# A nanobody interface with a Chryseobacterium DUF2461 protein

The starting design was a 119-residue nanobody modelled against a DUF2461 domain-containing protein from Chryseobacterium sp.

Target sequence: MIFRNCIFRIYKDTRFSKDKTPYKNNLGASLVEKGPKTLNHAGYYIHLEPGKSFLAGGVYMTEPKNLKAIRETISSDGDSFLKILNKKSFKDILELQGTKLVKVPQGFEKEDPMGDYLKFKQFTVFHPLSDADVLDKDFVMNTVKVLKEIYPFNRFLNDAIGN

Starting nanobody: EVQLQESGGGLVQAGGSLRLSCAASGRIFGIFSMGWFRQAPGKEREFVAEIWWFINRTYYADSVKGRFTISRDNAKNTVYLQMNSLKPEDTAVYYCAARLPGSLEFDYWGQGTQVTVSS

In silico complex, binder last:
């Protein structure tokens, strides 16, 4: 569906061959979704690194006009945004994260009911992975399930930005 | 390009504290994480701590857990390493490092700052 224009890339730490002990090597891979609207739009990120693995979605880096559009939509349609975040299957496995402004951004009321969300500089959701999760025989299927839960969040953000 | 500048190193007695700072400048938008590494004479550079920018996660080497705290000041584009309960084994050159999206390695490095812990 949304992957029609995606390019998936996997990066590994290839510094050493198998002729040395791997216990000092960092092994990891990242999958970067690339489409016609690259990093300016909500997407998916898979990070595989021992002790530091996670799945993520949302908008990490976008133009100021897109960030403003996202905030305007959250302010005007906060109920739809909260419905996505508060869905049990979403809330159980995903956490909205990002750095925040100190104050509600200019152009919004100080007491905006969505003020805490308007303060985000990024709109990202996060799912931690243990090393056991990554090594699980069902890892790929479990990952797909998480990415499917991220989809309504990504769609909300991308609809706000406008295609 | 990203430029990283460490400060705050010096000489301190065992059991003491220091706070290292790393100021980032240049094309800093899009930094994925920043971290600290250290290298003692004759030893390999080792990971100390890392803080992610877009997720609220920090990571520590086992040797420093409970004694070191990494933090950030988003307004100043600066990362700090608070080092408490310092030991002579913590003596090293401490390097600030940053990685960008899609990289598993740290792409940018500072010049390093010396920390010396006397017994």
């Amino acid at each position: 569906m949304i992957f029609r224009n995606c390019i998936f890339r996997i990066y590994k730490d290839t510094r050493f061959s198998k002729d040395k002990t791997p216990y000092k090597n960092n092994l990891g891979a990242s999958l970067v979704e690339k489409g016609p609207k690259t990093l300016n739009h909500a997407g998916y990120y898979i990070h595989l690194e021992p002790g530091k693995s996670f799945l993520a979605g949302g908008v990490y880096m976008t133009e100021p006009k897109n960030l403003k559009a996202i905030r305007e939509t959250i302010s005007s349609d906060g109920d739809s945004f909260l419905k996505i975040l508060n869905k049990k299957s979403f809330k159980d496995i995903l956490e909205l994260q990002g750095t925040k402004l100190v104050k509600v951004p200019q152009g919004f009321e100080k007491e905006d009911p969505m003020g805490d969300y308007l303060k985000f500089k990024q709109f990202t959701v996060f799912h931690p992975l243990s090393d056991a999760d990554v090594l699980d025989k069902d890892f790929v299927m479990n990952t797909v399930k998480v990415l499917k839960e991220i989809y309504p969040f990504n769609r909300f953000l991308n609809d706000a930005i406008g295609n | 390009e990203v430029q990283l500048q460490e400060s705050g190193g010096g000489l301190v007695q065992a059991g003491g504290s220091l706070r290292l700072s790393c100021a980032a400048s240049g094309r800093i938008f899009g930094i994925f994480s920043m971290g600290w590494f250290r290298q003692a004479p004759g030893k390999e550079r080792e990971f100390v701590a890392e803080i992610w920018w877009f997720i609220n996660r920090t990571y520590y080497a086992d040797s420093v857990k409970g004694r070191f705290t990494i933090s950030r000041d988003n307004a100043k584009n600066t990362v700090y390493l608070q080092m408490n309960s310092l030991k002579p084994e913590d003596t090293a050159v401490y390097y600030c490092a940053a990685r960008l999206p899609g990289s598993l390695e740290f792409d940018y490095w500072g010049q390093g700052t010396q920390v010396t812990v006397s017994s």

Numbering is sequential along each chain and follows no antibody scheme. The structures and the effects of all mutations were computed rather than measured.

CDR2 laid W52, F54, I55 and R57 across a largely aromatic surface that included target H47, F54, Y60 and F126. CDR1 made backbone hydrogen bonds to target Y60, while L104 in CDR3 rested against target Y11 and G28. Salt bridges joined binder E50 to target K52 and binder R99 to target E49. Each variant was compared with the reference, the best design up to that point.

## The CDR2 and CDR3 contact surfaces

F54V/P101L was predicted to be highly beneficial for binding relative to the starting design. In CDR2, the smaller valine kept target Y60 but exchanged target F54 and T124 for Q122. In CDR3, leucine added target Y45 to proline's contact with Y60. The pose shifted, bringing binder F32 onto target F54 and binder W52 onto target F126. The aromatic surfaces may have fitted better this way, although neither mutation could be credited alone. This variant became the reference.

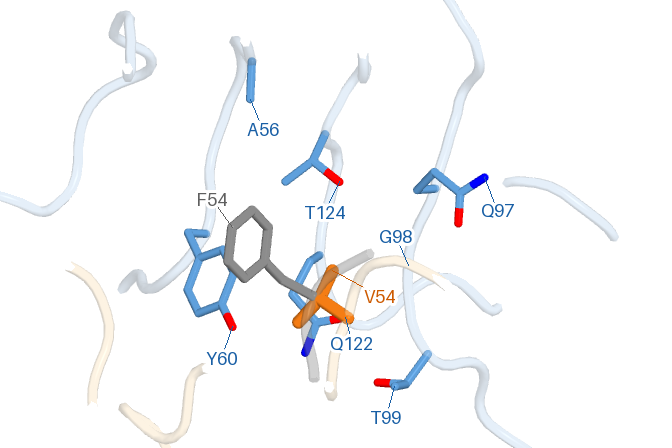
F54V near target Y60, Q122 and T124, with the old side chain gray, the new one orange and target residues blue. Each close-up shows one of several predicted models, with close polar atoms joined by dashes; the description keeps to bonds found in a majority of the models.

For S103T, the computed outcome was a wash, and the reference stood. This CDR3 serine had no steady target contact, and threonine only grazed target Y11 and H47. Binder E44 gained contact with target K18, while binder E105 approached the like-charged target D13.

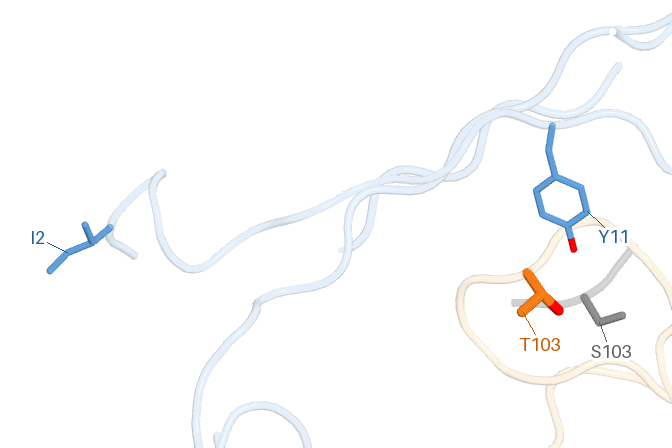
S103T with target I2 and Y11.

W52Q/D107S registered as a large predicted regression and was discarded. In CDR2, W52 had lain against target K52, F54 and F126, whereas glutamine scarcely reached K52. Binder position 107 made no steady contact in either form, so loss of the broad indole ring was the likelier cause, though it was not tested alone.

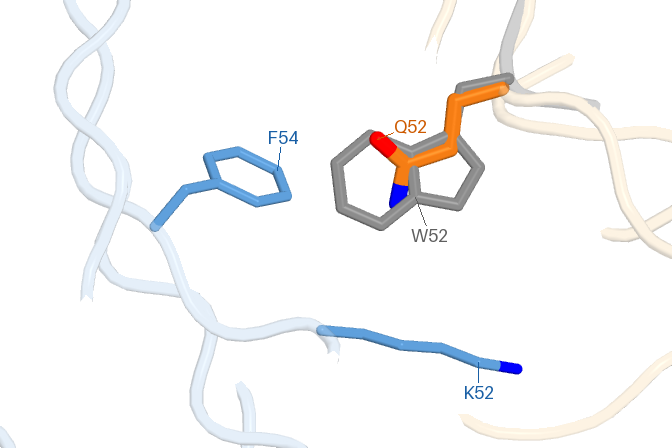
W52Q beside target K52 and F54, with the old binder overlaid on the new pose.

The sequence containing R99E/L104Y was expected to bind far more loosely than the reference. Charge reversal at binder position 99 replaced the salt bridge to target E49 with one to K24, and the pose shifted. Tyrosine kept leucine's contacts with target L27 and G28, adding N26, H47 and a hydrogen bond to Y45. These additions apparently could not compensate for the rearrangement, and neither CDR3 mutation was kept.

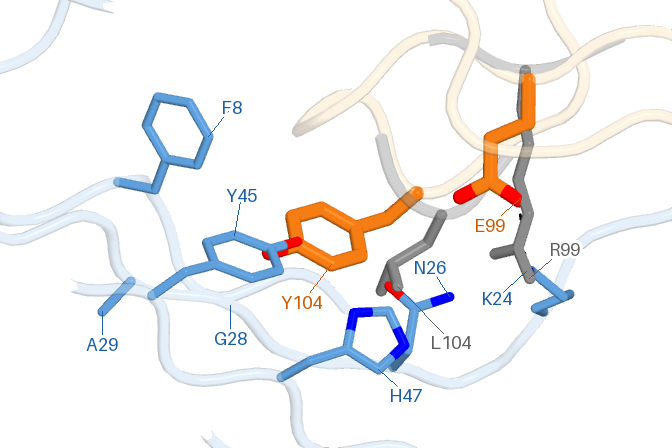
R99E/L104Y near target K24, N26, Y45 and H47, with the old binder overlaid on the new pose.

The L101Y form was modelled as gripping the target about as tightly as the reference, which was retained. Tyrosine met the same target rings as leucine, Y45 and Y60, suggesting that an aliphatic side chain already sufficed there.

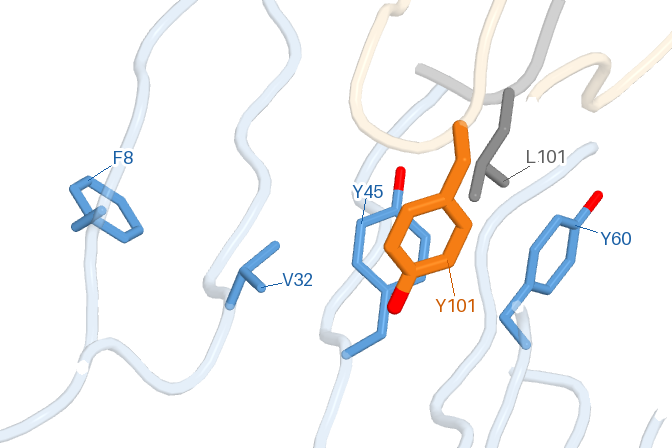
L101Y with target F8, V32, Y45 and Y60.

The computed verdict on R99P/D107Y was that it strongly destabilized binding, and it was rejected. No reliable pose emerged, so the new contacts could not be read. Proline cannot reproduce arginine's salt bridge to target E49 and might also have distorted CDR3, but a contribution from the tyrosine could not be excluded.

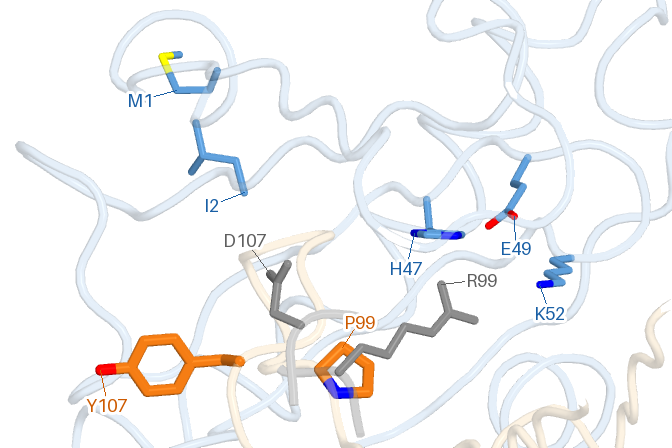
R99P/D107Y with target H47, E49 and K52.

L104T was predicted to be neutral for binding and was not adopted. Leucine had rested on target L27 and G28, while the smaller, more polar threonine only brushed these and target N26 and H47. Close hydrophobic packing there therefore seemed dispensable.

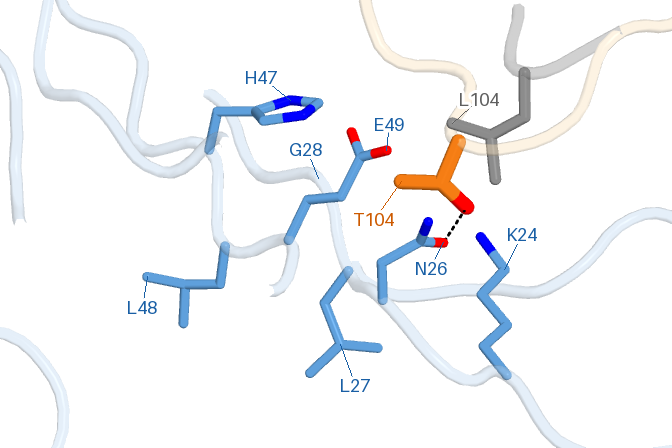
L104T among target N26, L27, G28 and H47.

With L100M/D107G, the expected outcome was neither gain nor loss, leaving the reference unchanged. Neither CDR3 position engaged the target steadily before or after mutation, which probably accounted for the tolerance.

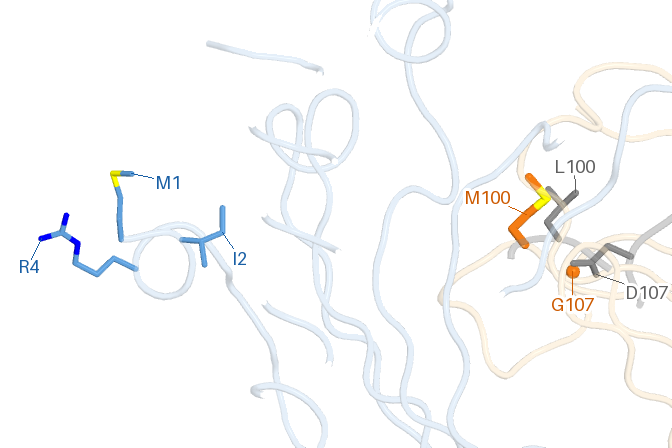
L100M/D107G with target M1, I2 and R4.

## Around target K52 and Y60

Y59P amounted to a large computed regression and was dropped. Proline, like tyrosine, contacted target K52, but the pose shifted and binder R57 gained a hydrogen bond to the backbone of target G51. These contacts did not explain the loss; proline's constrained backbone and missing amide hydrogen may have disturbed the end of CDR2.

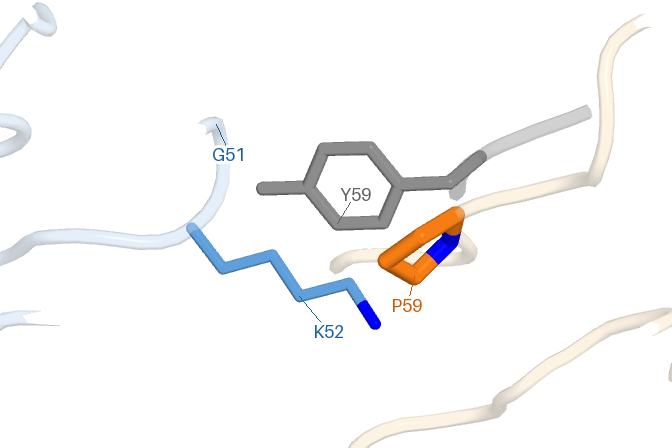
Y59P beside target G51 and K52.

The sequence carrying I31E was predicted to bind much more weakly and was set aside. Glutamate preserved this CDR1 position's backbone hydrogen bond to target Y60 and added packing against target Y60 and M61. However, the pose moved, separating binder F32 from target F54 and binder W52 from target K52 and F126. Introducing a charge thus appeared to cost aromatic packing elsewhere.

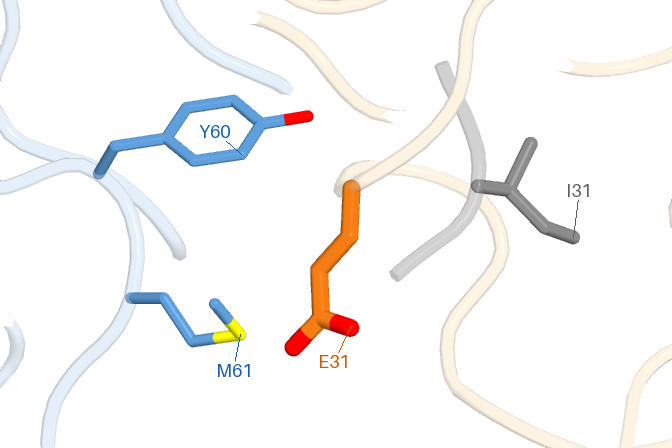
I31E beside target Y60 and M61.

The I31N/L101M form was expected to hold the target less tightly than the reference, which remained in place. Asparagine touched target Y60 but lacked the backbone hydrogen bond, while methionine kept leucine's contacts with target Y45 and Y60. In the shifted pose, binder F32 and W52 both left target F54. The resemblance to I31E suggested a role for binder position 31 without isolating it.

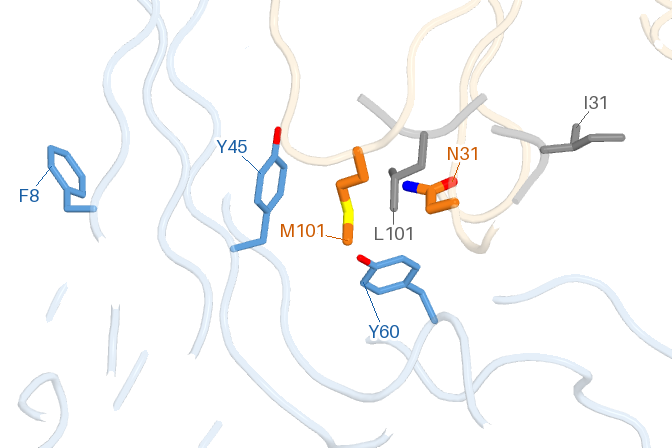
I31N/L101M with target F8, Y45 and Y60.

## The target strands beneath CDR2 and the interface margins

I55W was judged stabilizing for predicted binding and became the reference. Isoleucine had contacted target F54, Q97 and F126. Tryptophan retained these, extended to target A56, Y60 and T124, and formed a hydrogen bond with T124. A broad ring bearing a hydrogen-bond donor seemed well suited to this aromatic patch and its neighbouring hydroxyl.

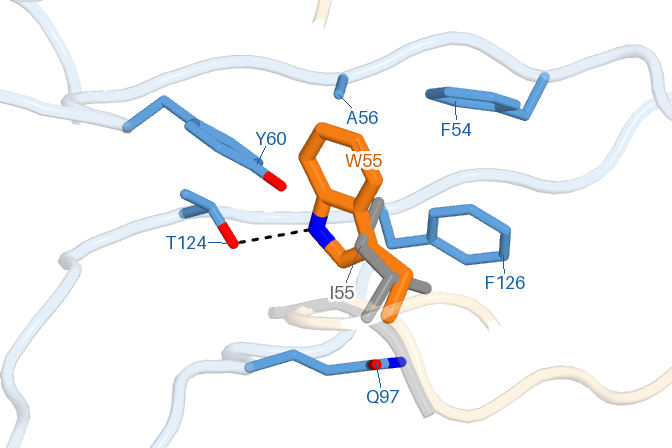
I55W among target F54, A56, Y60, Q97, T124 and F126.

Relative to this reference, W53I/W55P was computed to be detrimental to binding and was not carried forward. Binder position 53 only skimmed target Y60 and T99 with either side chain. Proline at binder position 55 kept just target F126 and lost the hydrogen bond. That was the more plausible cause, even though binder V54 picked up target Q97, G98 and F126.

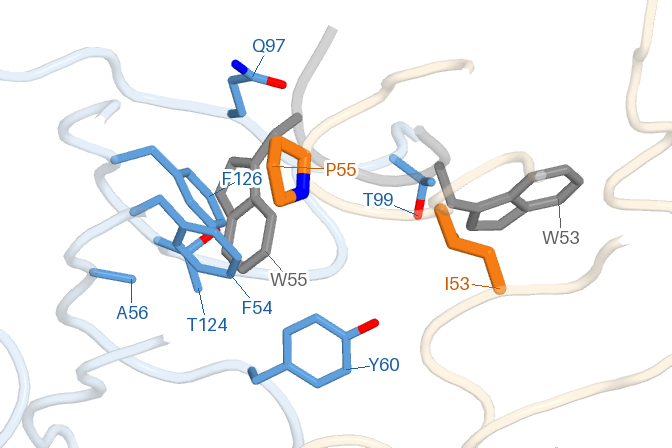
W53I/W55P with target F54, Y60, T99, T124 and F126.

The predicted result of F29D/S103T was a wash, so the reference stayed. In CDR1, aspartate lay against target M61 as phenylalanine had, suggesting that this contact did not need a ring. Threonine lightly touched target Y11, where serine had lacked a steady partner.

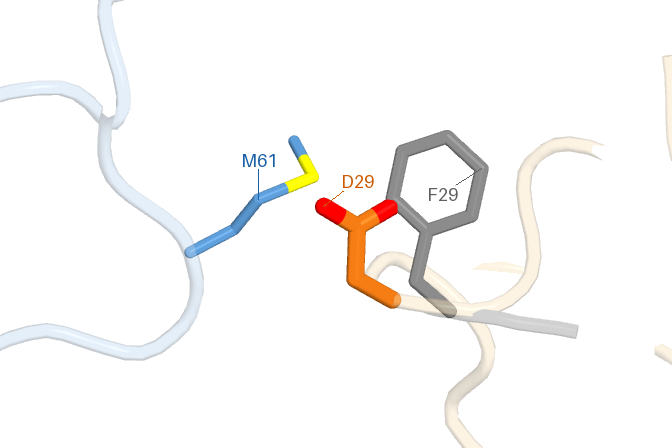
F29D beside target M61.

F29D/W53I ranked as a predicted improvement and became the reference. Binder D29 maintained the contact with target M61, and I53 grazed target T99 without tryptophan's light touch on Y60. Farther away, binder L104 and E105 both gained contact with target Y11. Removing the bulky rings may have let the loops settle differently, but neither mutation was tested singly, and their local contacts did not explain the gain.

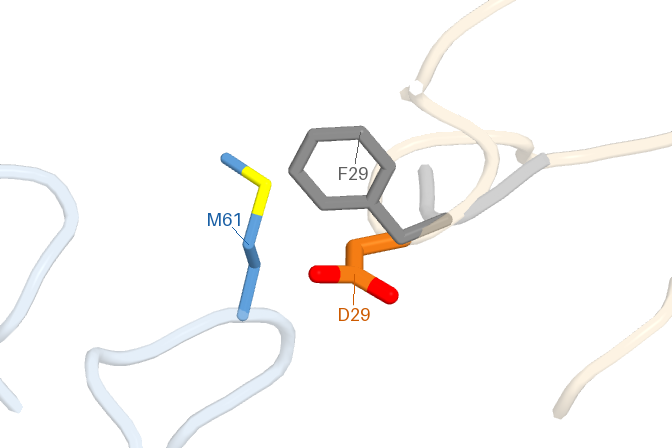
F29D with target M61.

The sequence containing W55I/S103T was expected to bind more loosely and was not retained. Isoleucine kept target F54 and F126 but gave up A56, Y60, Q97 and T124, including the hydrogen bond. Binder position 103 traded a faint contact with target Y11 for faint ones with Y45 and H47. Since I55W alone had helped and S103T alone had been neutral, removal of the tryptophan was probably responsible.

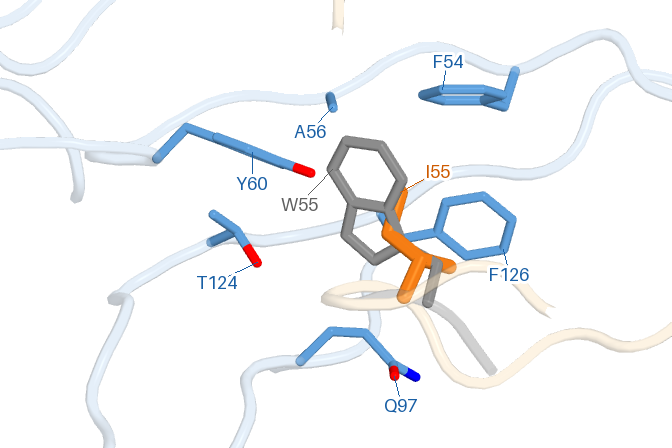
W55I among target F54, A56, Y60, Q97, T124 and F126.

## The interface as a whole

The best design carried F29D/W53I/F54V/I55W/P101L. It had a confidently modelled interface and was predicted to bind far better than the starting nanobody.

Final nanobody: EVQLQESGGGLVQAGGSLRLSCAASGRIDGIFSMGWFRQAPGKEREFVAEIWIVWNRTYYADSVKGRFTISRDNAKNTVYLQMNSLKPEDTAVYYCAARLLGSLEFDYWGQGTQVTVSS

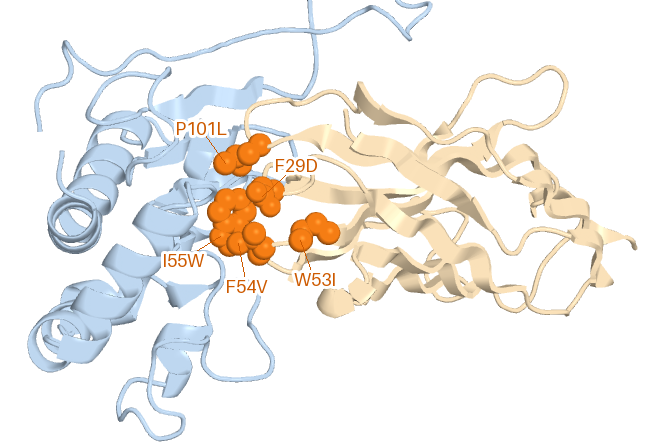
The whole final complex, with the target pale blue, the binder pale orange and side chains that differ from the start as orange spheres.

The predictions favored a binder that covered target F54 and F126 with tryptophans at positions 52 and 55, the latter also hydrogen-bonding to target T124. Around target Y60, they favored isoleucine at binder position 31 and the pairing of a compact V54 with L101, where tyrosine served equally well. Salt bridges from binder R99 to target E49 and from binder E50 to target K52 persisted in the best design, although E50 was never varied. Binder D29 and I53 helped as a pair, while positions 100, 103, 104 and 107 each tolerated at least one substitution.

The changes to avoid, by these predictions, were proline at binder position 59, an acidic or polar residue at 31, and smaller side chains at 52 or 55. Both variants that replaced binder R99 also fared far worse, though each carried a second mutation. Added local contacts were no guarantee of better predicted binding when the aromatic packing or the salt bridge to target E49 was lost.